# Mutational analysis of a nanobody against an EthD domain-containing protein

A glutamine on a helix of the target, an EthD domain-containing protein from Mycenaceae, sits where the CDR loops of the starting nanobody converge. All structures and binding effects described here are computed predictions, and none comes from experiment.

Target sequence: MSHRTDRVRIVVLLKRKPTLSKEEFHKHWTETHGPLFSSLDVVKRNLLKYEQAHINDPVLQQIMQMIPGAPTADWDGMAIFEAESYAKVFEVFQSEEYSKVIIPDDEKFVDRANWQMLPFDLNTVVDK

Starting nanobody: QVQLVESGGGLVQAGGSLRLSCAASRSLKGLPIMGWYRQAPGKQRELVADILVLGVTNYADSVKGRFTIARDNAKNTAYLQMNSLKPEDTAVYYCNARGLFTTEDELWGQGTQVTVSS

This is the structural model for those sequences.
């Protein structure tokens, strides 16, 4: 079984700031942060894909009712980055553009003490 | 706390070379980016080069091909090899360590003077 090697992927697991509702977090991420992030020159050059996975709270609540006792719902979203190499992804985060423009916006809606970053490889087993 | 100790500055003729070192007194956990900024009199401080703990480097256009940044993570030390120096490279060079996703936990060295005579 082989994983894809033509590109790399990183997911950043996000929690909202405690002072925001889930609705406020998702709105800011979609309407403010997303366009701001995609406007950066380093993002346009380096990323093949940037996707926001917004946790579906109604469906999550249904799942939690089916699995009593399990701790869940600690994450509010996942930022998914796809590039030709890990270096291309980290160049974005290392850039002055990111530091000056994006970090201040992150501070408005993300609980930065709880970020987790997971590099991963895809193996597509079923593809319809 | 963690201190950044710089060395290697000085006076050199145009075309010459210098190697700057920056050693952290302890592990830089939480500050994965080390690098140098420089500031000439009357000018704003500018990034020269930086390097992530994973080895990803970034260079200012003005030094690309002439300067090389490297780090030894076991020694918590970064090095800036400066070749083909020009008078416009004259500045105080400041070592910096910073977070990837924050601007609040930065460390700065005291600076070292680099003077390139023509």
């Amino acid at each position: 079984m082989s994983h894809r090697t033509d590109r790399v992927r990183i997911v950043v697991l996000l929690k909202r700031k405690p002072t925001l509702s889930k609705e406020e977090f998702h709105k800011h991420w979609t309407e403010t942060h997303g366009p701001l992030f995609s406007s950066l020159d380093v993002v346009k050059r380096n990323l093949l894909k940037y996707e926001q996975a917004h946790i579906n709270d109604p469906v999550l609540q249904q799942i939690m009712q089916m699995i009593p006792g399990a701790p869940t719902a600690d994450w509010d979203g996942m930022a998914i980055f796809e590039a030709e190499s890990y270096a291309k992804v980290f160049e974005v985060f290392q850039s002055e553009e990111y530091s000056k423009v994006i970090i201040p916006d992150d501070e408005k809606f993300v609980d930065r003490a709880n970020w987790q970053m997971l590099p991963f490889d895809l193996n597509t087993v079923v593809d319809k | 706390q963690v201190q950044l100790v710089e060395s290697g500055g000085g006076l050199v003729q145009a075309g010459g070379s210098l190697r700057l070192s920056c050693a952290a007194s302890r592990s830089l956990k939480g500050l994965p980016i080390m690098g140098w900024y420089r500031q000439a009199p009357g000018k704003q401080r500018e990034l020269v080069a930086d390097i992530l703990v994973l080895g990803v480097t970034n260079y200012a256009d003005s030094v690309k091909g002439r300067f090389t940044i490297a780090r030894d993570n076991a020694k918590n030390t970064a090095y800036l090899q400066m070749n083909s120096l020009k008078p416009e490279d004259t500045a105080v060079y400041y070592c910096n360590a910073r977070g990837l996703f924050t601007t609040e936990d930065e460390l700065w060295g005291q600076g070292t003077q680099v003077t390139v005579s023509s």

Residues are numbered sequentially along each chain, without an antibody scheme, which makes this glutamine target Q94. Each round mutates the incumbent, the best design so far, and is judged against it. All mutations are in the nanobody.

## Round 1: Position 56

The mutation is V to Q at position 56, in CDR2. The valine rests against target A87 and E91, and its backbone hydrogen-bonds to Q94. The change is predicted to impair binding and is dropped. No reliable pose emerges, so the cause is uncertain, but a longer, polar side chain may be hard to accommodate among these neighbors.

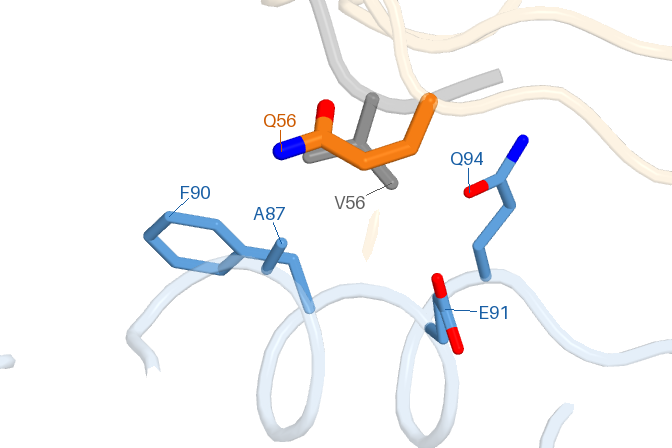
V to Q at position 56, with the old side chain in gray, the new one in orange and target A87, F90, E91 and Q94 in blue. Throughout, dashed lines are the polar contacts of just the one model drawn; the text goes by what most predictions agree on, which may be fewer bonds.

## Round 2: Position 101

F to I at position 101 replaces a CDR3 residue that lies against target F93, Y98, W115 and M117 and hydrogen-bonds through its backbone to R112. This is predicted to be harmful, and the starting design stays. The variant cannot be placed with confidence. In this setting, isoleucine may cover the hydrophobic patch less well.

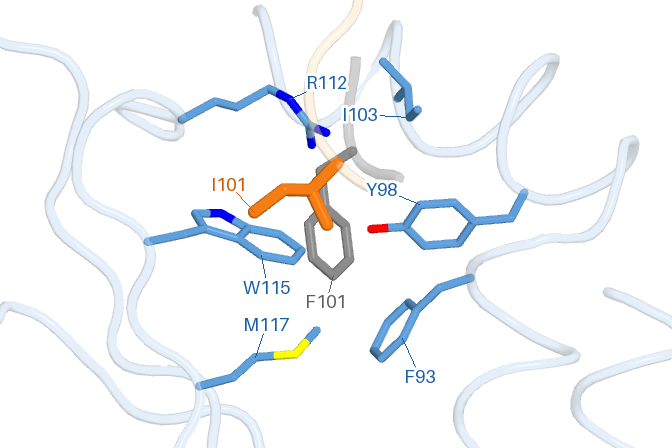
F to I at position 101, among target F93, Y98, W115 and M117.

## Round 3: Positions 33 and 52

I to Q at position 33, in CDR1, comes with L to E at position 52, in CDR2. The old side chains touch target Q94 and F90, respectively. The pair is predicted to impair binding severely and is discarded, with no dependable pose. A charge beside the F90 ring is plausibly costly, although neither mutation is tested alone.

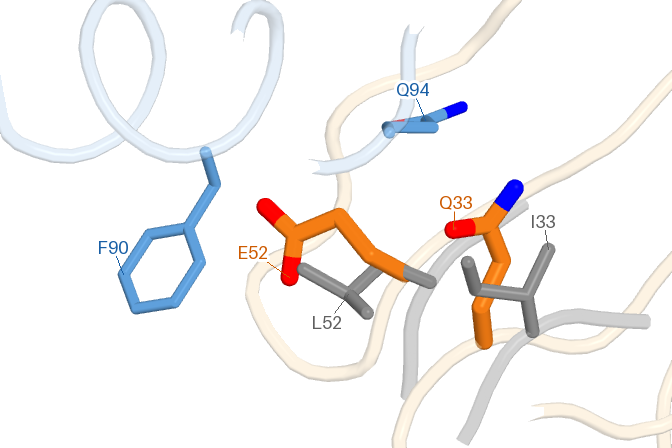
I to Q at position 33 and L to E at position 52, with target F90 and Q94.

## Round 4: Positions 100 and 101

CDR3 receives L to F at position 100 and F to R at position 101. The leucine contacts target F90, F93 and Q94, while the phenylalanine occupies the patch around target W115. Predicted to be very harmful, the combination is not kept. Its binding geometry is unresolved, but burying a charged arginine among nonpolar residues is one likely penalty.

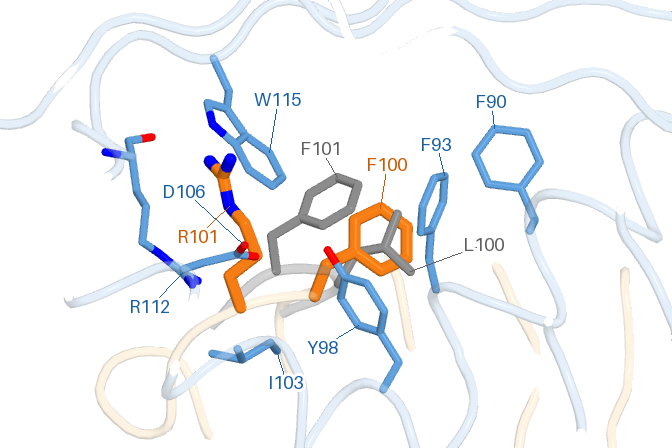
L to F at position 100 and F to R at position 101, overlaid on the earlier pose near target F90, F93, Y98 and W115.

## Round 5: Positions 54 and 102

This round pairs L to V at position 54, in CDR2, with T to A at position 102, in CDR3. The leucine leans on target F90, and the threonine only grazes target I103 and R112. Together the mutations are predicted to impair binding greatly, so the incumbent stands. Both shorten a side chain, but without a trustworthy pose the contacts do not explain so large a loss.

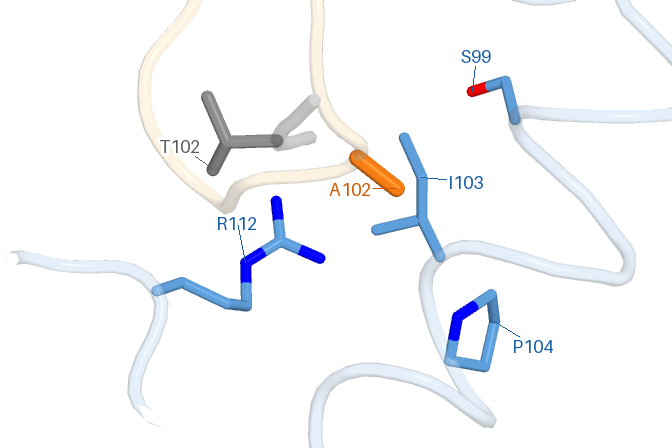
T to A at position 102, overlaid on the earlier pose near target I103 and R112.

## Round 6: Positions 50 and 56

D to N at position 50 accompanies V to Q at position 56, both in CDR2. The aspartate and the valine's backbone hydrogen-bond to target Q94, and the valine also touches A87 and E91. The pair is predicted to improve binding greatly, and the variant becomes the incumbent.

Binder N50 hydrogen-bonds to both the side chain and the backbone of target Q94. Binder Q56 keeps its backbone bond to Q94 and adds a hydrogen bond to the backbone of target A87. Elsewhere, binder Y37 engages target E96 and binder R98 bonds to the backbone of target F93, while binder L54 and L100 lose packing.

Since Q56 alone is unfavorable in round 1, N50 makes the difference, either by itself or in cooperation with Q56. Unlike aspartate, asparagine can donate a hydrogen bond, which probably suits the target backbone.

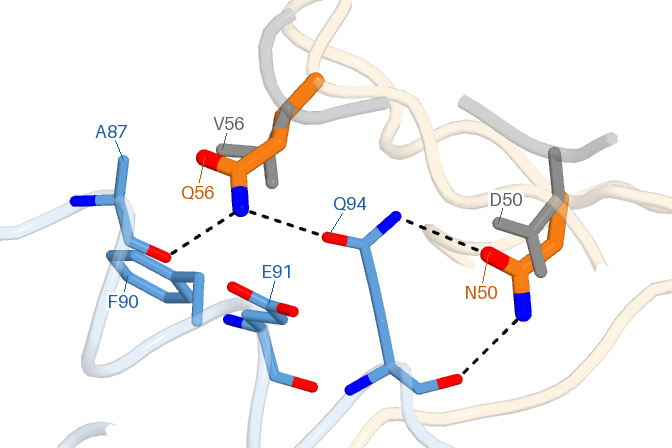
D to N at position 50 and V to Q at position 56, with target A87, F90, E91 and Q94.

## Round 7: Position 101

F to I at position 101 is tried on the new incumbent, where the ring meets target V12, F93, Y98, W115 and M117. The mutation is predicted to be very harmful and is rejected. No convincing pose results, which suggests that the revised CDR2 cannot offset a poorer fit in this version of CDR3.

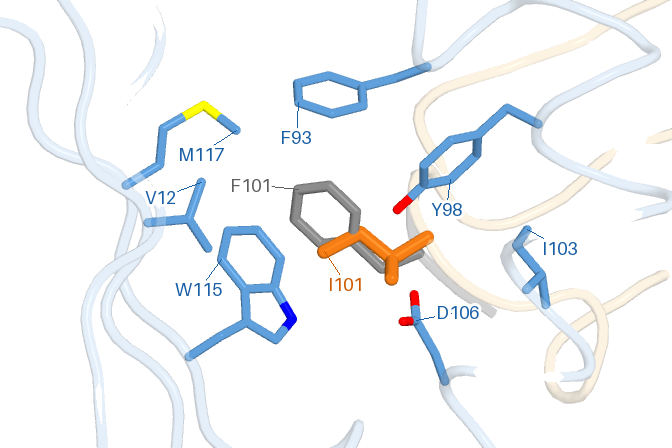
F to I at position 101, overlaid on the earlier pose among target V12, F93, Y98, W115 and M117.

## Round 8: Positions 50 and 102

The mutations are N to Y at position 50 and T to E at position 102. The asparagine hydrogen-bonds to target Q94, and the threonine now bonds to and rests on target R112. They are predicted to impair binding sharply, and neither is retained. The nanobody adopts a different pose in which neither new residue holds a consistent target contact. Tyrosine may be too bulky beside Q94, though the glutamate could also contribute.

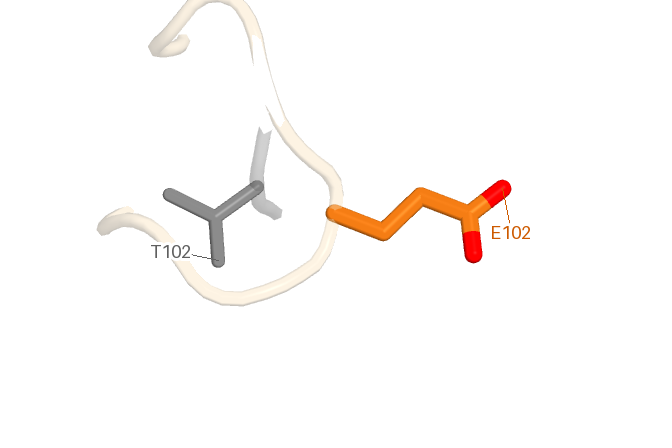
T to E at position 102, with the old binder overlaid on the new pose and no target residue near enough to draw.

## Round 9: Positions 100 and 102

L to F at position 100 is combined with T to F at position 102. In the incumbent, the leucine merely brushes target F93, Y98, I103 and M117, and the threonine bonds to target R112. The pair is predicted to be harmless but brings no clear gain, so the incumbent remains.

Binder F100 lies against target F93 and M117, and binder F102 against target R112 and W115. Binder T103 gains a hydrogen bond to target E107. These additions may simply balance the lost bond to R112.

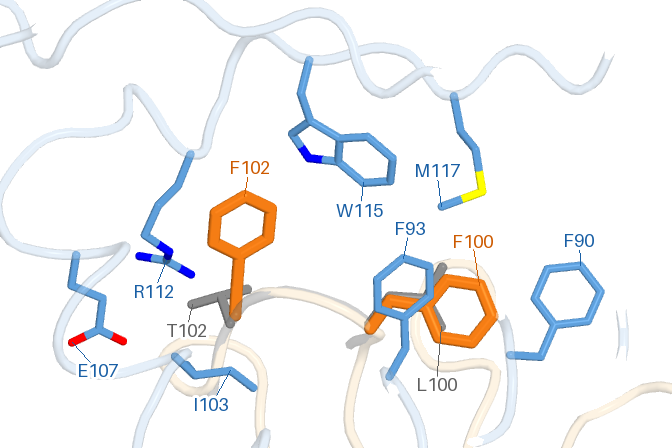
L to F at position 100 and T to F at position 102, with target F93, R112, W115 and M117.

## Round 10: Position 58

N to Y at position 58 alters a CDR2 residue that touches target Q94. The mutation is predicted to be helpful and is carried forward. The tyrosine spans target E91, Q94 and S95, and its broader surface probably accounts for the gain. In the framework, binder L47 gains a backbone hydrogen bond with target E96 as binder Y37 loses contact with it.

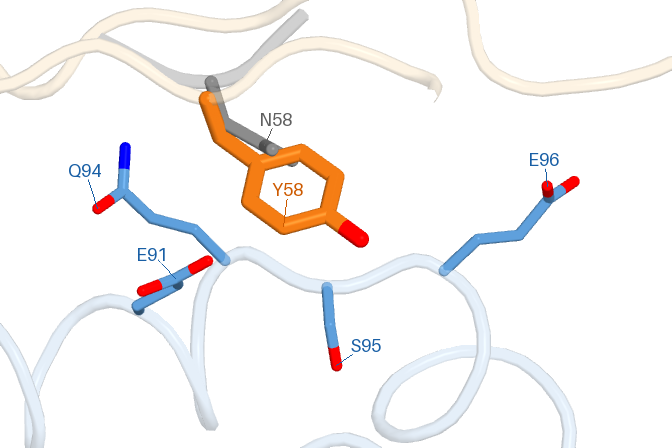
N to Y at position 58, with target E91, Q94, S95 and E96.

## Round 11: Positions 50 and 100

N to L at position 50 comes with L to P at position 100. The asparagine bonds to target Q94, and the leucine now sits against target F90. This variant is predicted to impair binding severely and is set aside, with no reliable pose. A leucine side chain cannot hydrogen-bond and proline may distort CDR3, so either could be responsible.

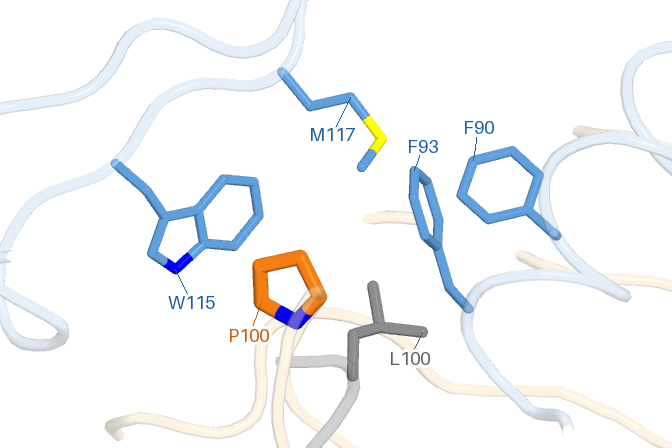
L to P at position 100, with target F90, F93, W115 and M117.

## Round 12: Position 98

R to V at position 98 replaces the CDR3 arginine that hydrogen-bonds to the backbone of target F93. The mutation is predicted to be very harmful, and arginine stays. Although the variant's pose is uncertain, a short, nonpolar valine presumably cannot replace that link to the helix.

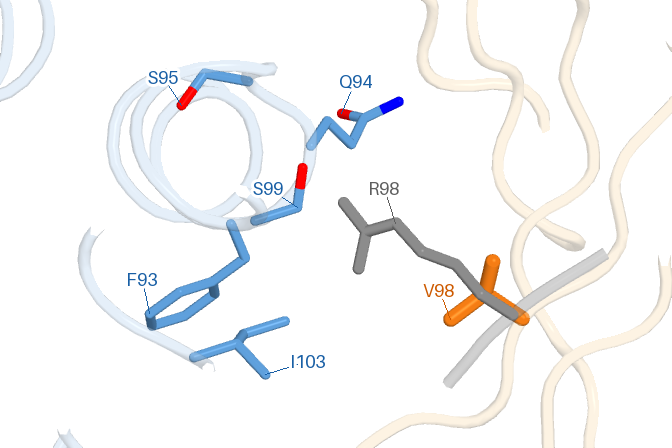
R to V at position 98, overlaid on the earlier pose near target F93, Q94 and S95.

## Round 13: Position 101

F to D at position 101 exchanges the ring that contacts target V12, F93, Y98, W115 and M117. Aspartate is predicted to impair binding greatly and is not adopted. The complex cannot be modelled confidently, but stripping water from a carboxylate to enter this hydrophobic patch is probably expensive.

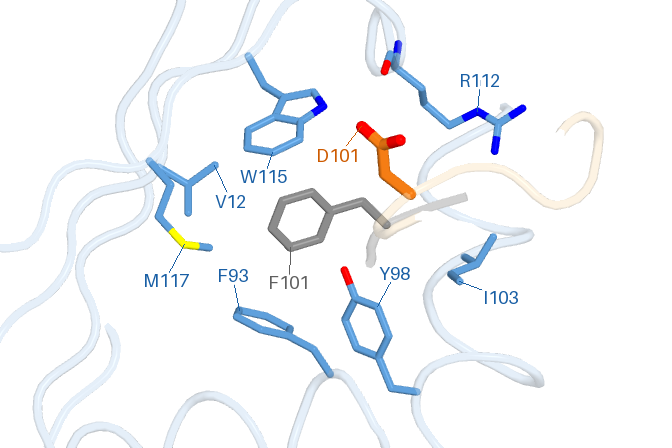
F to D at position 101, overlaid on the earlier pose among target V12, F93, Y98, W115 and M117.

## Round 14: Positions 101 and 104

F to L at position 101 is paired with E to H at position 104, also in CDR3. The phenylalanine fills the hydrophobic patch, and the glutamate now forms a salt bridge with target R112. The combination is predicted to improve binding, giving a new incumbent.

Binder L101 reaches the same target residues as the ring did, binder H104 rests on target R112, and binder L100 gains contact with target M117. Histidine may also avoid repulsion from target E107, which lies near the glutamate in the starting design. Neither mutation can be credited separately.

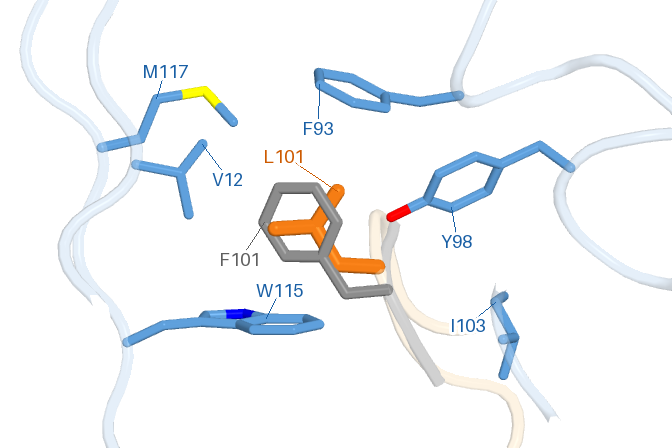
F to L at position 101, among target V12, F93, Y98, W115 and M117.

## Round 15: Position 101

L to I at position 101 moves the branch point of the side chain that touches target V12, F93, Y98, W115 and M117. It is predicted to be harmless, with no clear benefit, so leucine is kept. Isoleucine retains target F93, Y98 and W115 but misses V12 and M117, and binder L100 loses target F90.

The contacts do not explain why isoleucine is tolerated here and not in rounds 2 and 7. Binder Y58 or H104, both acquired since, may make the interface more forgiving.

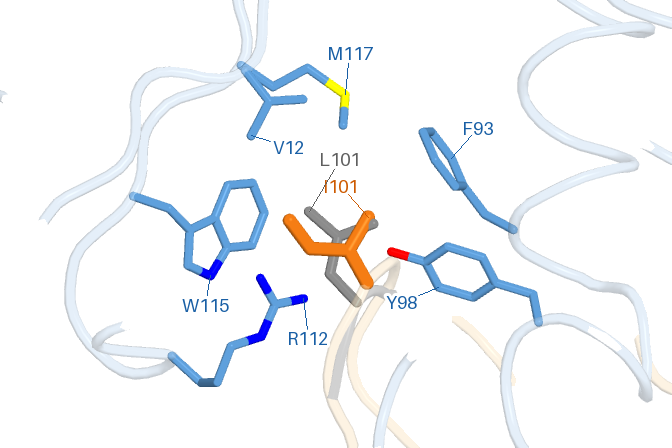
L to I at position 101, among target V12, F93, Y98, W115 and M117.

## The final design and what the target favors

The best design is that of round 14, which is predicted to bind far better than the start. It carries D to N at position 50, V to Q at position 56, N to Y at position 58, F to L at position 101 and E to H at position 104, and its interface is modelled with confidence.

Final nanobody: QVQLVESGGGLVQAGGSLRLSCAASRSLKGLPIMGWYRQAPGKQRELVANILVLGQTYYADSVKGRFTIARDNAKNTAYLQMNSLKPEDTAVYYCNARGLLTTHDELWGQGTQVTVSS

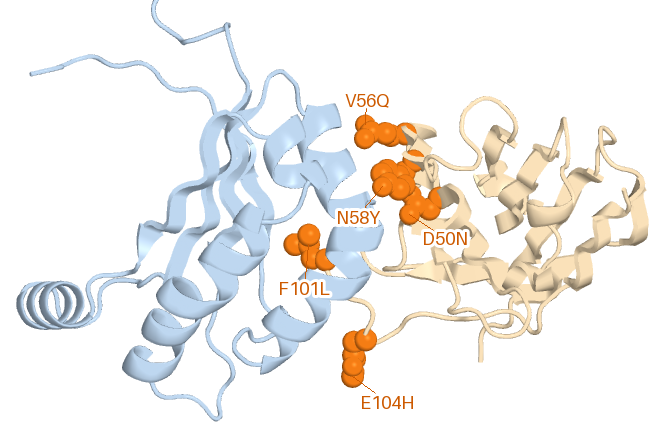
The whole final complex, with the target in pale blue, the nanobody in pale orange and side chains that differ from the start as orange spheres.

Around target Q94, the predictions favor hydrogen-bond donors that reach the target backbone: binder N50 and Q56 as a pair, and binder R98. Packing supports these bonds, with binder Y58 across target E91, Q94 and S95, and binder L52 on target F90. At the patch formed by target V12, F93, Y98, W115 and M117, they favor a sizeable hydrophobic residue at binder position 101. Leucine or phenylalanine serves there, whereas isoleucine depends on the rest of the design. Binder positions 100 and 102 tolerate a pair of aromatic rings, and position 104 need not form a salt bridge.

The predictions argue against a charge at position 101 and against trading binder R98 for a small nonpolar residue. Tyrosine or leucine at position 50, glutamate at 52, proline at 100 and shorter side chains at 54 and 102 also look risky, although each appears only alongside another mutation.